# Exploring a nanobody interface with a DUF4488 protein

The target was a DUF4488 domain-containing protein from Cytophagales.

Target sequence: MKKTLFIICISLLSTAISYGQGQNDFSGSWMYSVTDTPYGNFYGTIILNKSGETYNGKVVNKAGKQYTLDVLRVKGNRLVFSSNVEETNSIFNCSFKGDSVLATIEVKGDKFLYKLKGKKVSGK

Starting nanobody, numbered sequentially along the chain: QVQLVESGGGLVQAGGSLRLSCAASRSIGRIVIMGWYRQAPGKQRELVADILGPDQTFYADSVKGRFTIARDNAKNTAYLQMNSLKPEDTAVYYCNAIYLGDRVERLWGQGTQVTVSS

In silico complex, binder last:
């Protein structure tokens, strides 16, 4: 009588339905402009890194100064964060679509509603 | 200091309607986002709906098409119209706001009970 040897089969568990790729993913660098303001034009880069169900990151102004950002809300194609960019207490309300972002910016003590347009930086 | 006051909860039959209100007290700063979270017994608190402006709303999939959020900025008040209520909508509903004051702060109400009987 011969005993049959069972071959151990390691099954793959990586069947991910829309695992990080079929969802909105705002990770990357986004070059932005804020124009038509009473104080001139502002330029910079928003950098986002996905962290679970949220993001961390920074805003980098034209001069290269870096400001942390705090994500307040992520739902669908929309992300809301606060930052002290340009030494102002600001809230960015972002709407992402493909490689484009549009945002409104509210600044403490300022009734002007700033508008931001941005594009994702290729290869970064 | 800013306080959030919720109203409009209660007991309702399945298929019925309720309207929640959340009023923020007068403040020097700006209320940027208003909305509701809910927490059912044994579950984690979940975002139900929020609003920044008329075209900037969010609804959880479980309430989409049945609930409508609106905001009156002059009164610092948000409204949640809840139609076609189901027993699974039973929860404590918490008003939430993002306040742009000396610091950016997330504010919470004390909660209002919504109970939907079958």

All structures and outcomes here were computed by comparing predicted complexes, and none was measured.

## 1. I28T + F58A

The binder's I28, in CDR1, had no stable contact, while F58, in CDR2, rested against target K75. The pair merited attention because it improved predicted binding, and it became the running best.

T28 still made no lasting contact, A58 still met K75, and binder Y59 gained a backbone hydrogen bond to that lysine. Removing the ring may have let the backbone approach, though neither replacement was tested alone.

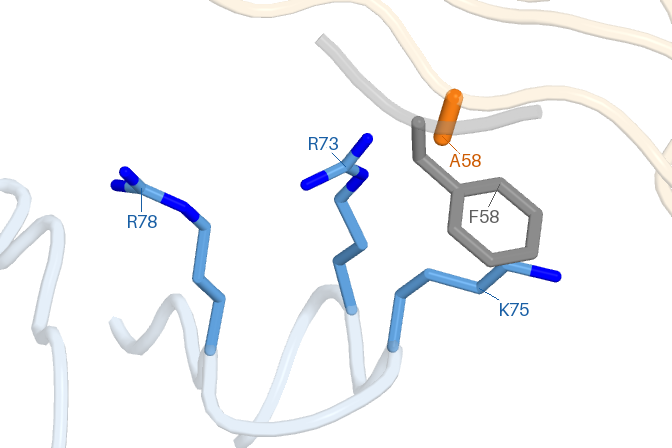
F58A near target R73, K75 and R78, with the old side chain gray, the new one orange and target residues blue. Only one of the repeated predictions is pictured each time, with dashes for its possible hydrogen bonds; only those that persist from model to model count as bonds in the text.

## 2. R103K

R103, in the binder's CDR3, only grazed target N89. Predicted binding with R103K held about level, and the running best stayed.

Lysine grazed N89 too. Exchanging two long, positive side chains at the edge of the interface probably changed little.

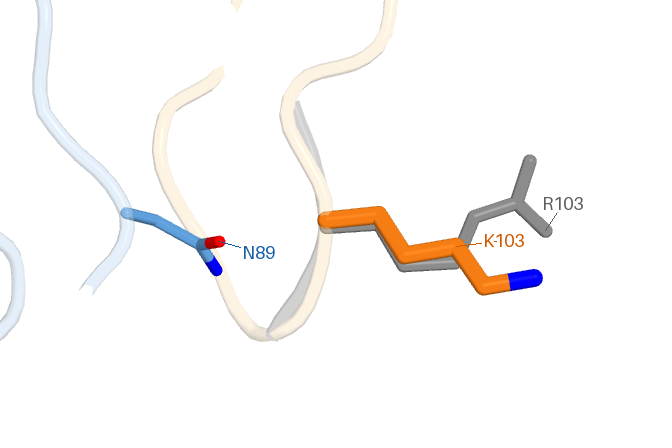
R103K near target N89, with the old binder laid onto the new pose.

## 3. L52V

The binder's L52, in CDR2, lay against target N93. The L52V variant was predicted to perform far better than the running best, and took its place.

Valine kept the N93 contact, while binder D50 lost its packing against target R73. A shorter, branched side chain may have fitted this strand surface more comfortably, but the contacts did not explain so large a gain.

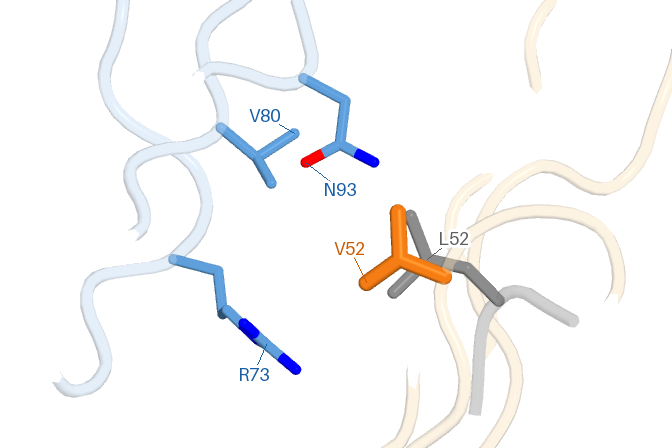
L52V with target R73, V80 and N93.

## 4. G101V

The backbone of G101, in the binder's CDR3, hydrogen-bonded to target N89. Once G101V was in the sequence, predicted affinity was much lower, so glycine stayed.

Valine lost that bond and merely brushed target N89 and K108, and binder V32 lost contact with target E106. Glycine allows backbone angles that other residues resist, and the loop may have needed them.

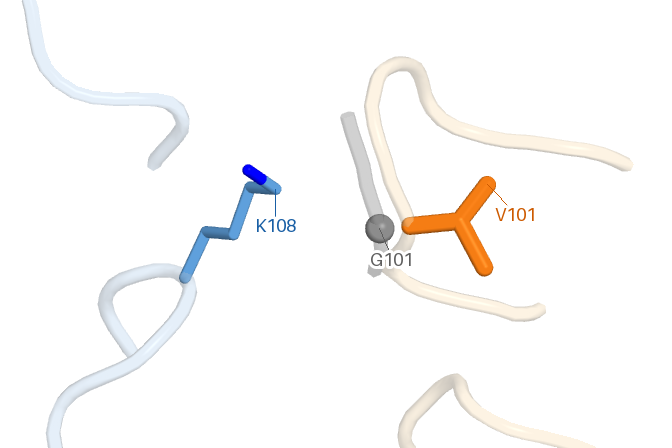
G101V beside target K108.

## 5. P54D + Q56E + I98V

In the binder's CDR2, P54 had no stable contact and Q56 lay against target R78. I98, in CDR3, touched target L72. This variant was classed as affinity-enhancing in the predictions and became the running best.

E56 formed salt bridges with target R73 and R78 and a hydrogen bond to N93. D54 made no lasting contact, and V98 kept L72. Binder I33, D50 and V52 gained packing against R73, while the V32, I33 and Y59 contacts with target E106, V80 and K75, respectively, disappeared. A negative charge between two arginines was a plausible source of the gain, though the three replacements arrived together.

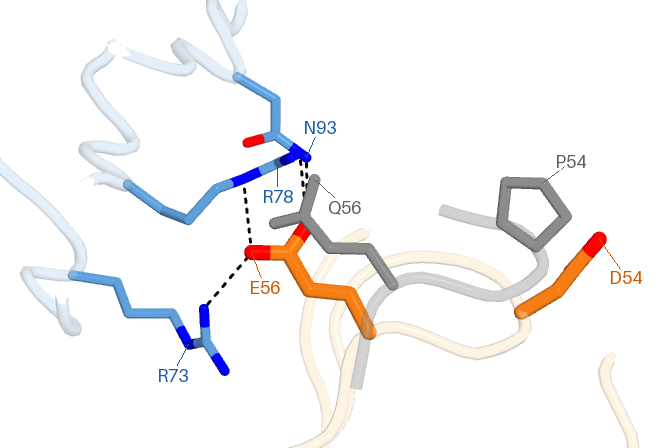
Q56E and P54D with target R73, R78 and N93.

## 6. V52E + L100Y

Binder V52 now rested on target R73, while L100, in CDR3, nestled among target N89, I91, E106, V107 and K108. Introducing V52E + L100Y gave much looser predicted binding, and the pair was dropped.

E52 added a salt bridge to R73 and a hydrogen bond to N93. Y100 kept leucine's neighbours and bonded to the backbone of N89 and K108. However, binder E56 lost its links to target R78 and N93 while gaining a salt bridge to K75, and binder R30 lost its bond to the target D110 backbone. The two glutamates may have competed, or tyrosine's bulk may have shifted the fit.

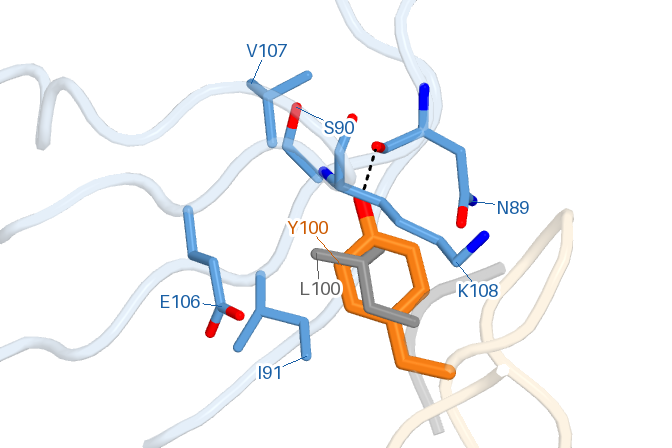
L100Y among target N89, S90, I91, E106, V107 and K108.

## 7. I33W + T57D + R103L

The binder's I33, in CDR1, sat against target R73. T57, in CDR2, grazed the same arginine, and R103 grazed target N89. This combination deserved a look because it sharply impaired predicted binding, and it was set aside.

No reliable bound arrangement emerged, so new contacts could not be read. Tryptophan may have been too large beside R73, but the other replacements could also have contributed.

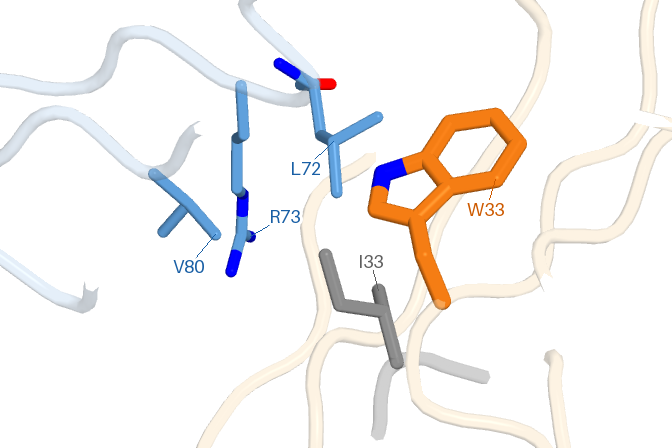
I33W with target L72, R73 and V80.

## 8. G101Y + R103P + R106K

In the binder's CDR3, G101 bonded through its backbone to target N89, R103 skimmed N89, and R106 hydrogen-bonded to the backbone of target L72. Predicted binding with these replacements worsened greatly, and none was kept.

K106 preserved the L72 bond and P103 had no stable contact. Y101 lost its bond to N89, as valine had, although binder D102 gained one. Binder I33 and V52 also slipped off target R73. The result again suggested a need for glycine, though proline could also have distorted the loop.

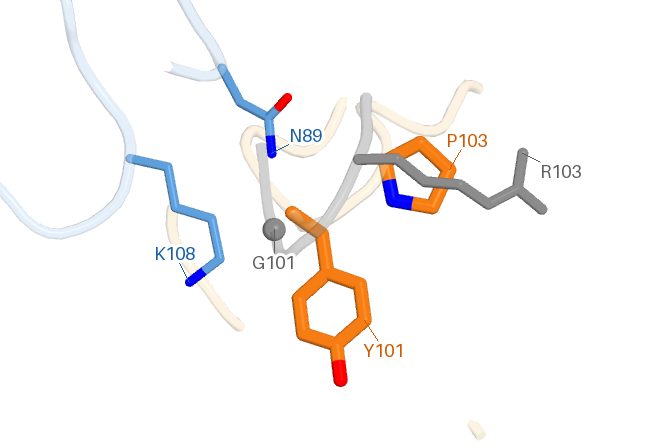
G101Y and R103P near target N89 and K108.

## 9. E56W + L100Y

Binder E56 bridged target R73 and R78 and bonded to N93, while L100 filled the patch around target I91. The variant performed far worse than the running best in the predictions and was discarded.

W56 lay across target R73, R78 and V80 and bonded to R73 through the backbone, but could form no salt bridges. Y100 added bonds to the target backbone, yet binder G101 lost its bond to target N89 and D102 its salt bridge to K108. Lost charge pairing and a crowded CDR3 were both plausible causes.

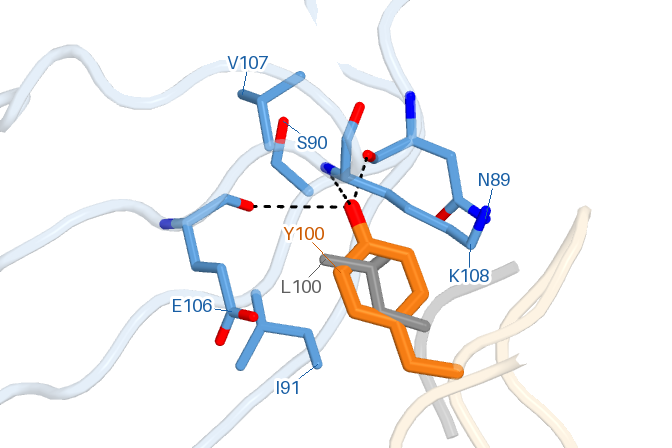
L100Y with target N89, S90, I91, E106, V107 and K108.

## 10. Y99R

Y99, in the binder's CDR3, had no lasting contact with the target. With Y99R in place, predicted affinity was essentially unchanged, and tyrosine stayed.

Arginine found no partner either, which probably explained the tolerance. Binder R30 lost its bond to target D110, and I33 and D50 their packing on target R73, at no evident cost.

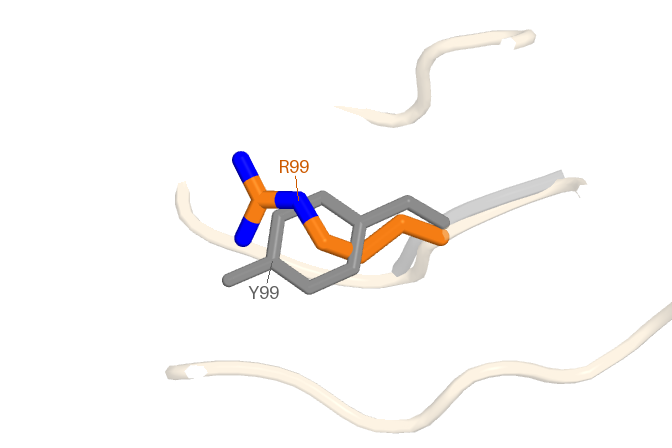
Y99R, with no target residue close enough to be drawn.

## 11. E56D + L100R

Binder E56 paired with target R73 and R78, and L100 touched the target's I91 patch. The predictions classed this variant as affinity-reducing, and the running best remained.

D56 kept both salt bridges but lost the N93 bond and the packing on R78. R100 bonded to the target E106 backbone but no longer nestled against E106 or V107. Aspartate may have been too short, and arginine may have been ill suited beside target K108. The retained negative charge might explain why the decline was milder than with E56W + L100Y.

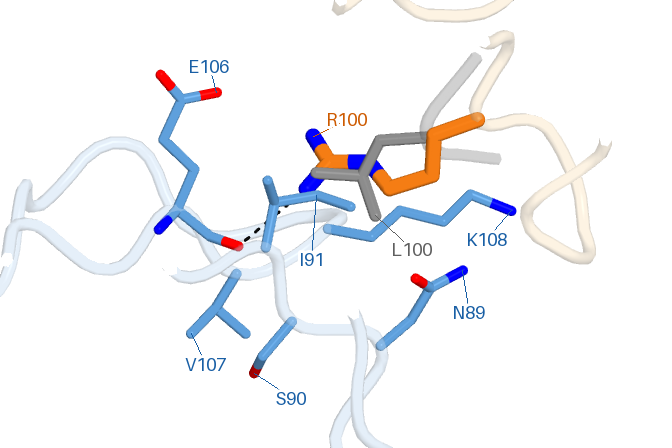
L100R among target N89, S90, I91, E106, V107 and K108.

## 12. L100I + R106I

Binder L100 sat in the target's I91 patch, and R106 bonded to the target L72 backbone. Making both isoleucine led to far looser predicted binding, so neither replacement was carried forward.

The model could not place this binder with confidence. Isoleucine branches closer to the backbone than leucine and may have fitted poorly at 100. At 106, its side chain could not donate a hydrogen bond. Either might have been responsible.

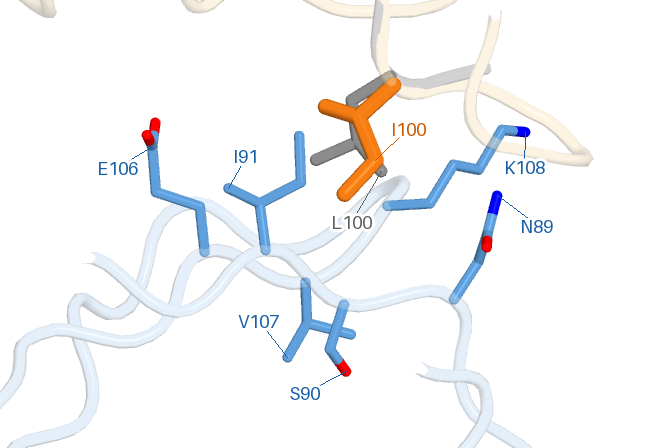
L100I with target N89, S90, I91, E106, V107 and K108, the variant laid onto the earlier design's pose.

## 13. R30K + A58W + D102Q

The binder's R30, in CDR1, formed a salt bridge with target E106 and bonded to the D110 backbone. A58 touched target K75, and D102 had a salt bridge to target K108 and a backbone bond to N89. This set was notable for leaving predicted binding about where it was, and the running best stayed.

K30 kept the E106 salt bridge, W58 met K75, and Q102 kept only the N89 bond. An unfavorable approach between binder K64 and target K75 disappeared. The D110 and K108 links seemed dispensable, although gains and losses could have cancelled.

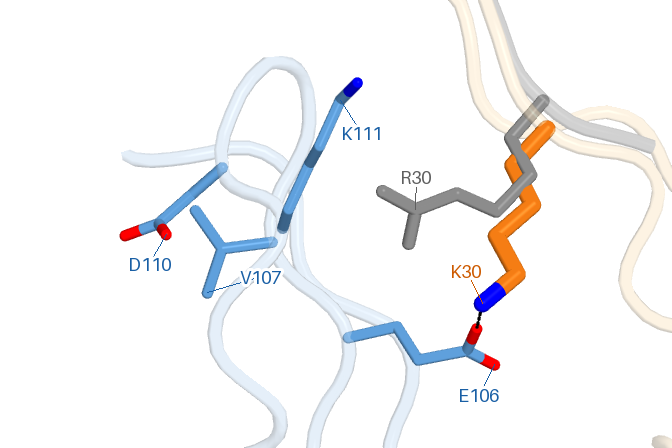
R30K with target E106, V107, D110 and K111.

## 14. E56M

Binder E56 held salt bridges to target R73 and R78 and a hydrogen bond to N93. Predicted binding with E56M fell steeply, and glutamate was retained.

Methionine kept only the packing on R78. Binder I33 and D50 also lost packing on R73, and L100 on target V107. Because methionine is similar in size but uncharged, this single replacement strongly suggested that the carboxylate mattered.

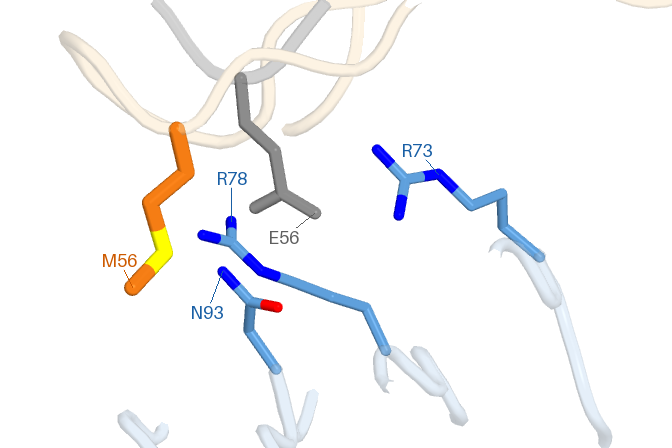
E56M with target R73, R78 and N93.

## 15. D50I + E56T + V104N

In the binder's CDR2, D50 paired with target R73, and E56 with both R73 and R78. V104, in CDR3, lay against target L72, S82 and I91. Against the target, this variant was predicted to do far worse than the running best, which stayed.

No trustworthy complex was obtained. The replacements removed two acids facing arginines and put a polar amide on a largely hydrophobic surface, and any of these could have hurt.

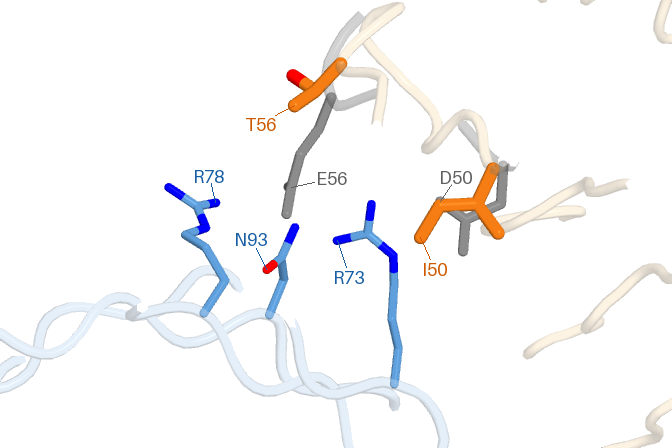
E56T and D50I with target R73, R78 and N93, the variant laid onto the earlier design's pose.

## 16. R30Y + D102M

Binder R30 formed a salt bridge with target E106, as D102 did with target K108. Once both replacements were present, predicted affinity was much lower, and they were dropped.

Y30 touched and hydrogen-bonded to E106, M102 kept the backbone bond to target N89, and binder L100 lost target V107. Both salt bridges were gone. Since the variant carrying K30 and Q102 had held level, the missing positive charge at 30 was the likelier cause, though it was not isolated.

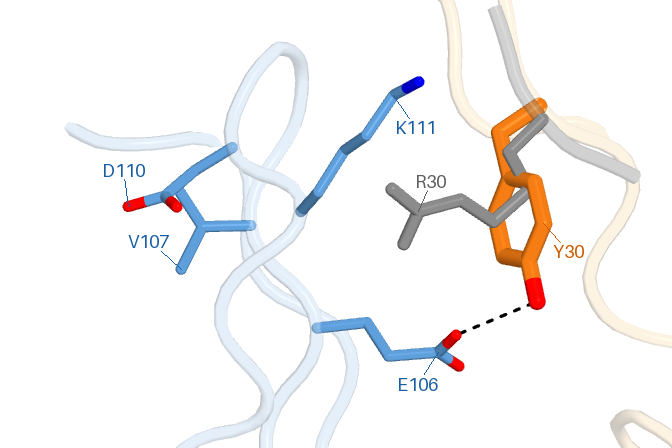
R30Y with target E106, V107, D110 and K111.

## 17. I33Q

Binder I33 rested against target R73. The I33Q variant was classed as strongly affinity-reducing in the predictions, so isoleucine stayed.

The model found no dependable way to seat the binder. Together with the variant carrying I33W, this suggested that a compact hydrophobic residue suited the position, perhaps by supporting the arginine's hydrocarbon stem or the binder's own loops.

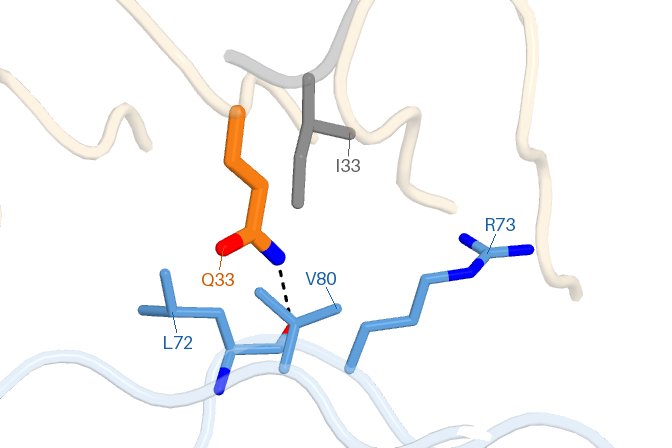
I33Q with target L72, R73 and V80.

## 18. T57P

Binder T57 made only glancing contact with target R73. Introducing T57P left predicted binding roughly steady, and the running best was kept.

Proline had no stable contact. Among several shifts, binder D55 gained a salt bridge to target R78, while I33 and D50 lost packing on R73. These changes may have balanced out.

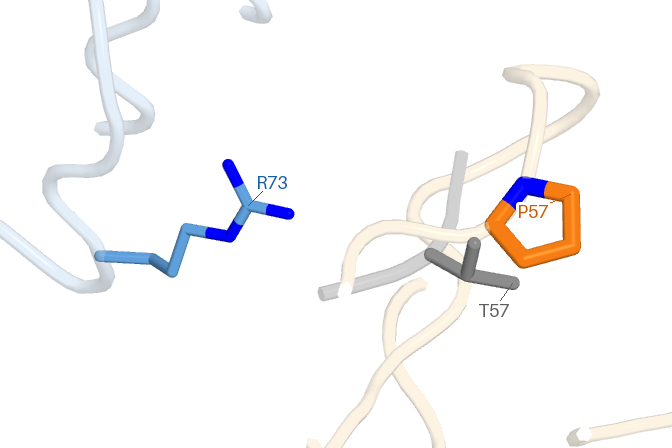
T57P near target R73.

## What the predictions favor for this target

The best design was variant 5, carrying I28T + L52V + P54D + Q56E + F58A + I98V. Its modelled interface was confident, and its predicted binding was far better than at the start.

Best design: QVQLVESGGGLVQAGGSLRLSCAASRSTGRIVIMGWYRQAPGKQRELVADIVGDDETAYADSVKGRFTIARDNAKNTAYLQMNSLKPEDTAVYYCNAVYLGDRVERLWGQGTQVTVSS

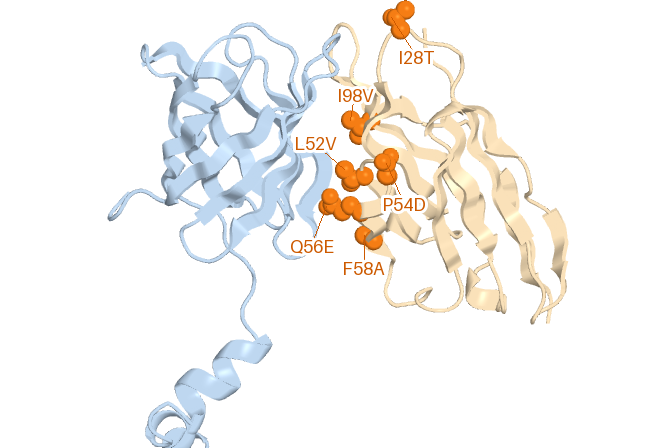
The whole final complex, with the target pale blue, the binder pale orange and side chains that differ from the start as orange spheres.

On the target's strands, the predictions favored acidic binder residues facing R73 and R78. Glutamate at 56, which also reached target N93, had the clearest support, with D50 as a second partner for R73. Compact hydrophobic residues suited the surroundings: isoleucine at 33 and valine at 52.

In CDR3, the favored arrangement had leucine at 100 against target I91 and the nearby loops, and glycine at 101 bonding to target N89. Binder V98 and V104 covered target L72, while arginine or lysine at 106 reached its backbone. In CDR1, a positive residue at 30 appeared to suit target E106. Binder positions 57, 99 and 103 each tolerated the single replacement tried there.

The predictions argued against an uncharged replacement for E56, a polar residue at 33 and a side chain at 101. Bulk at 33 and any substitute for L100 also looked unfavorable, although these were tested only in combinations. Extra hydrogen bonds were no guarantee of better predicted binding when established contacts were lost with them.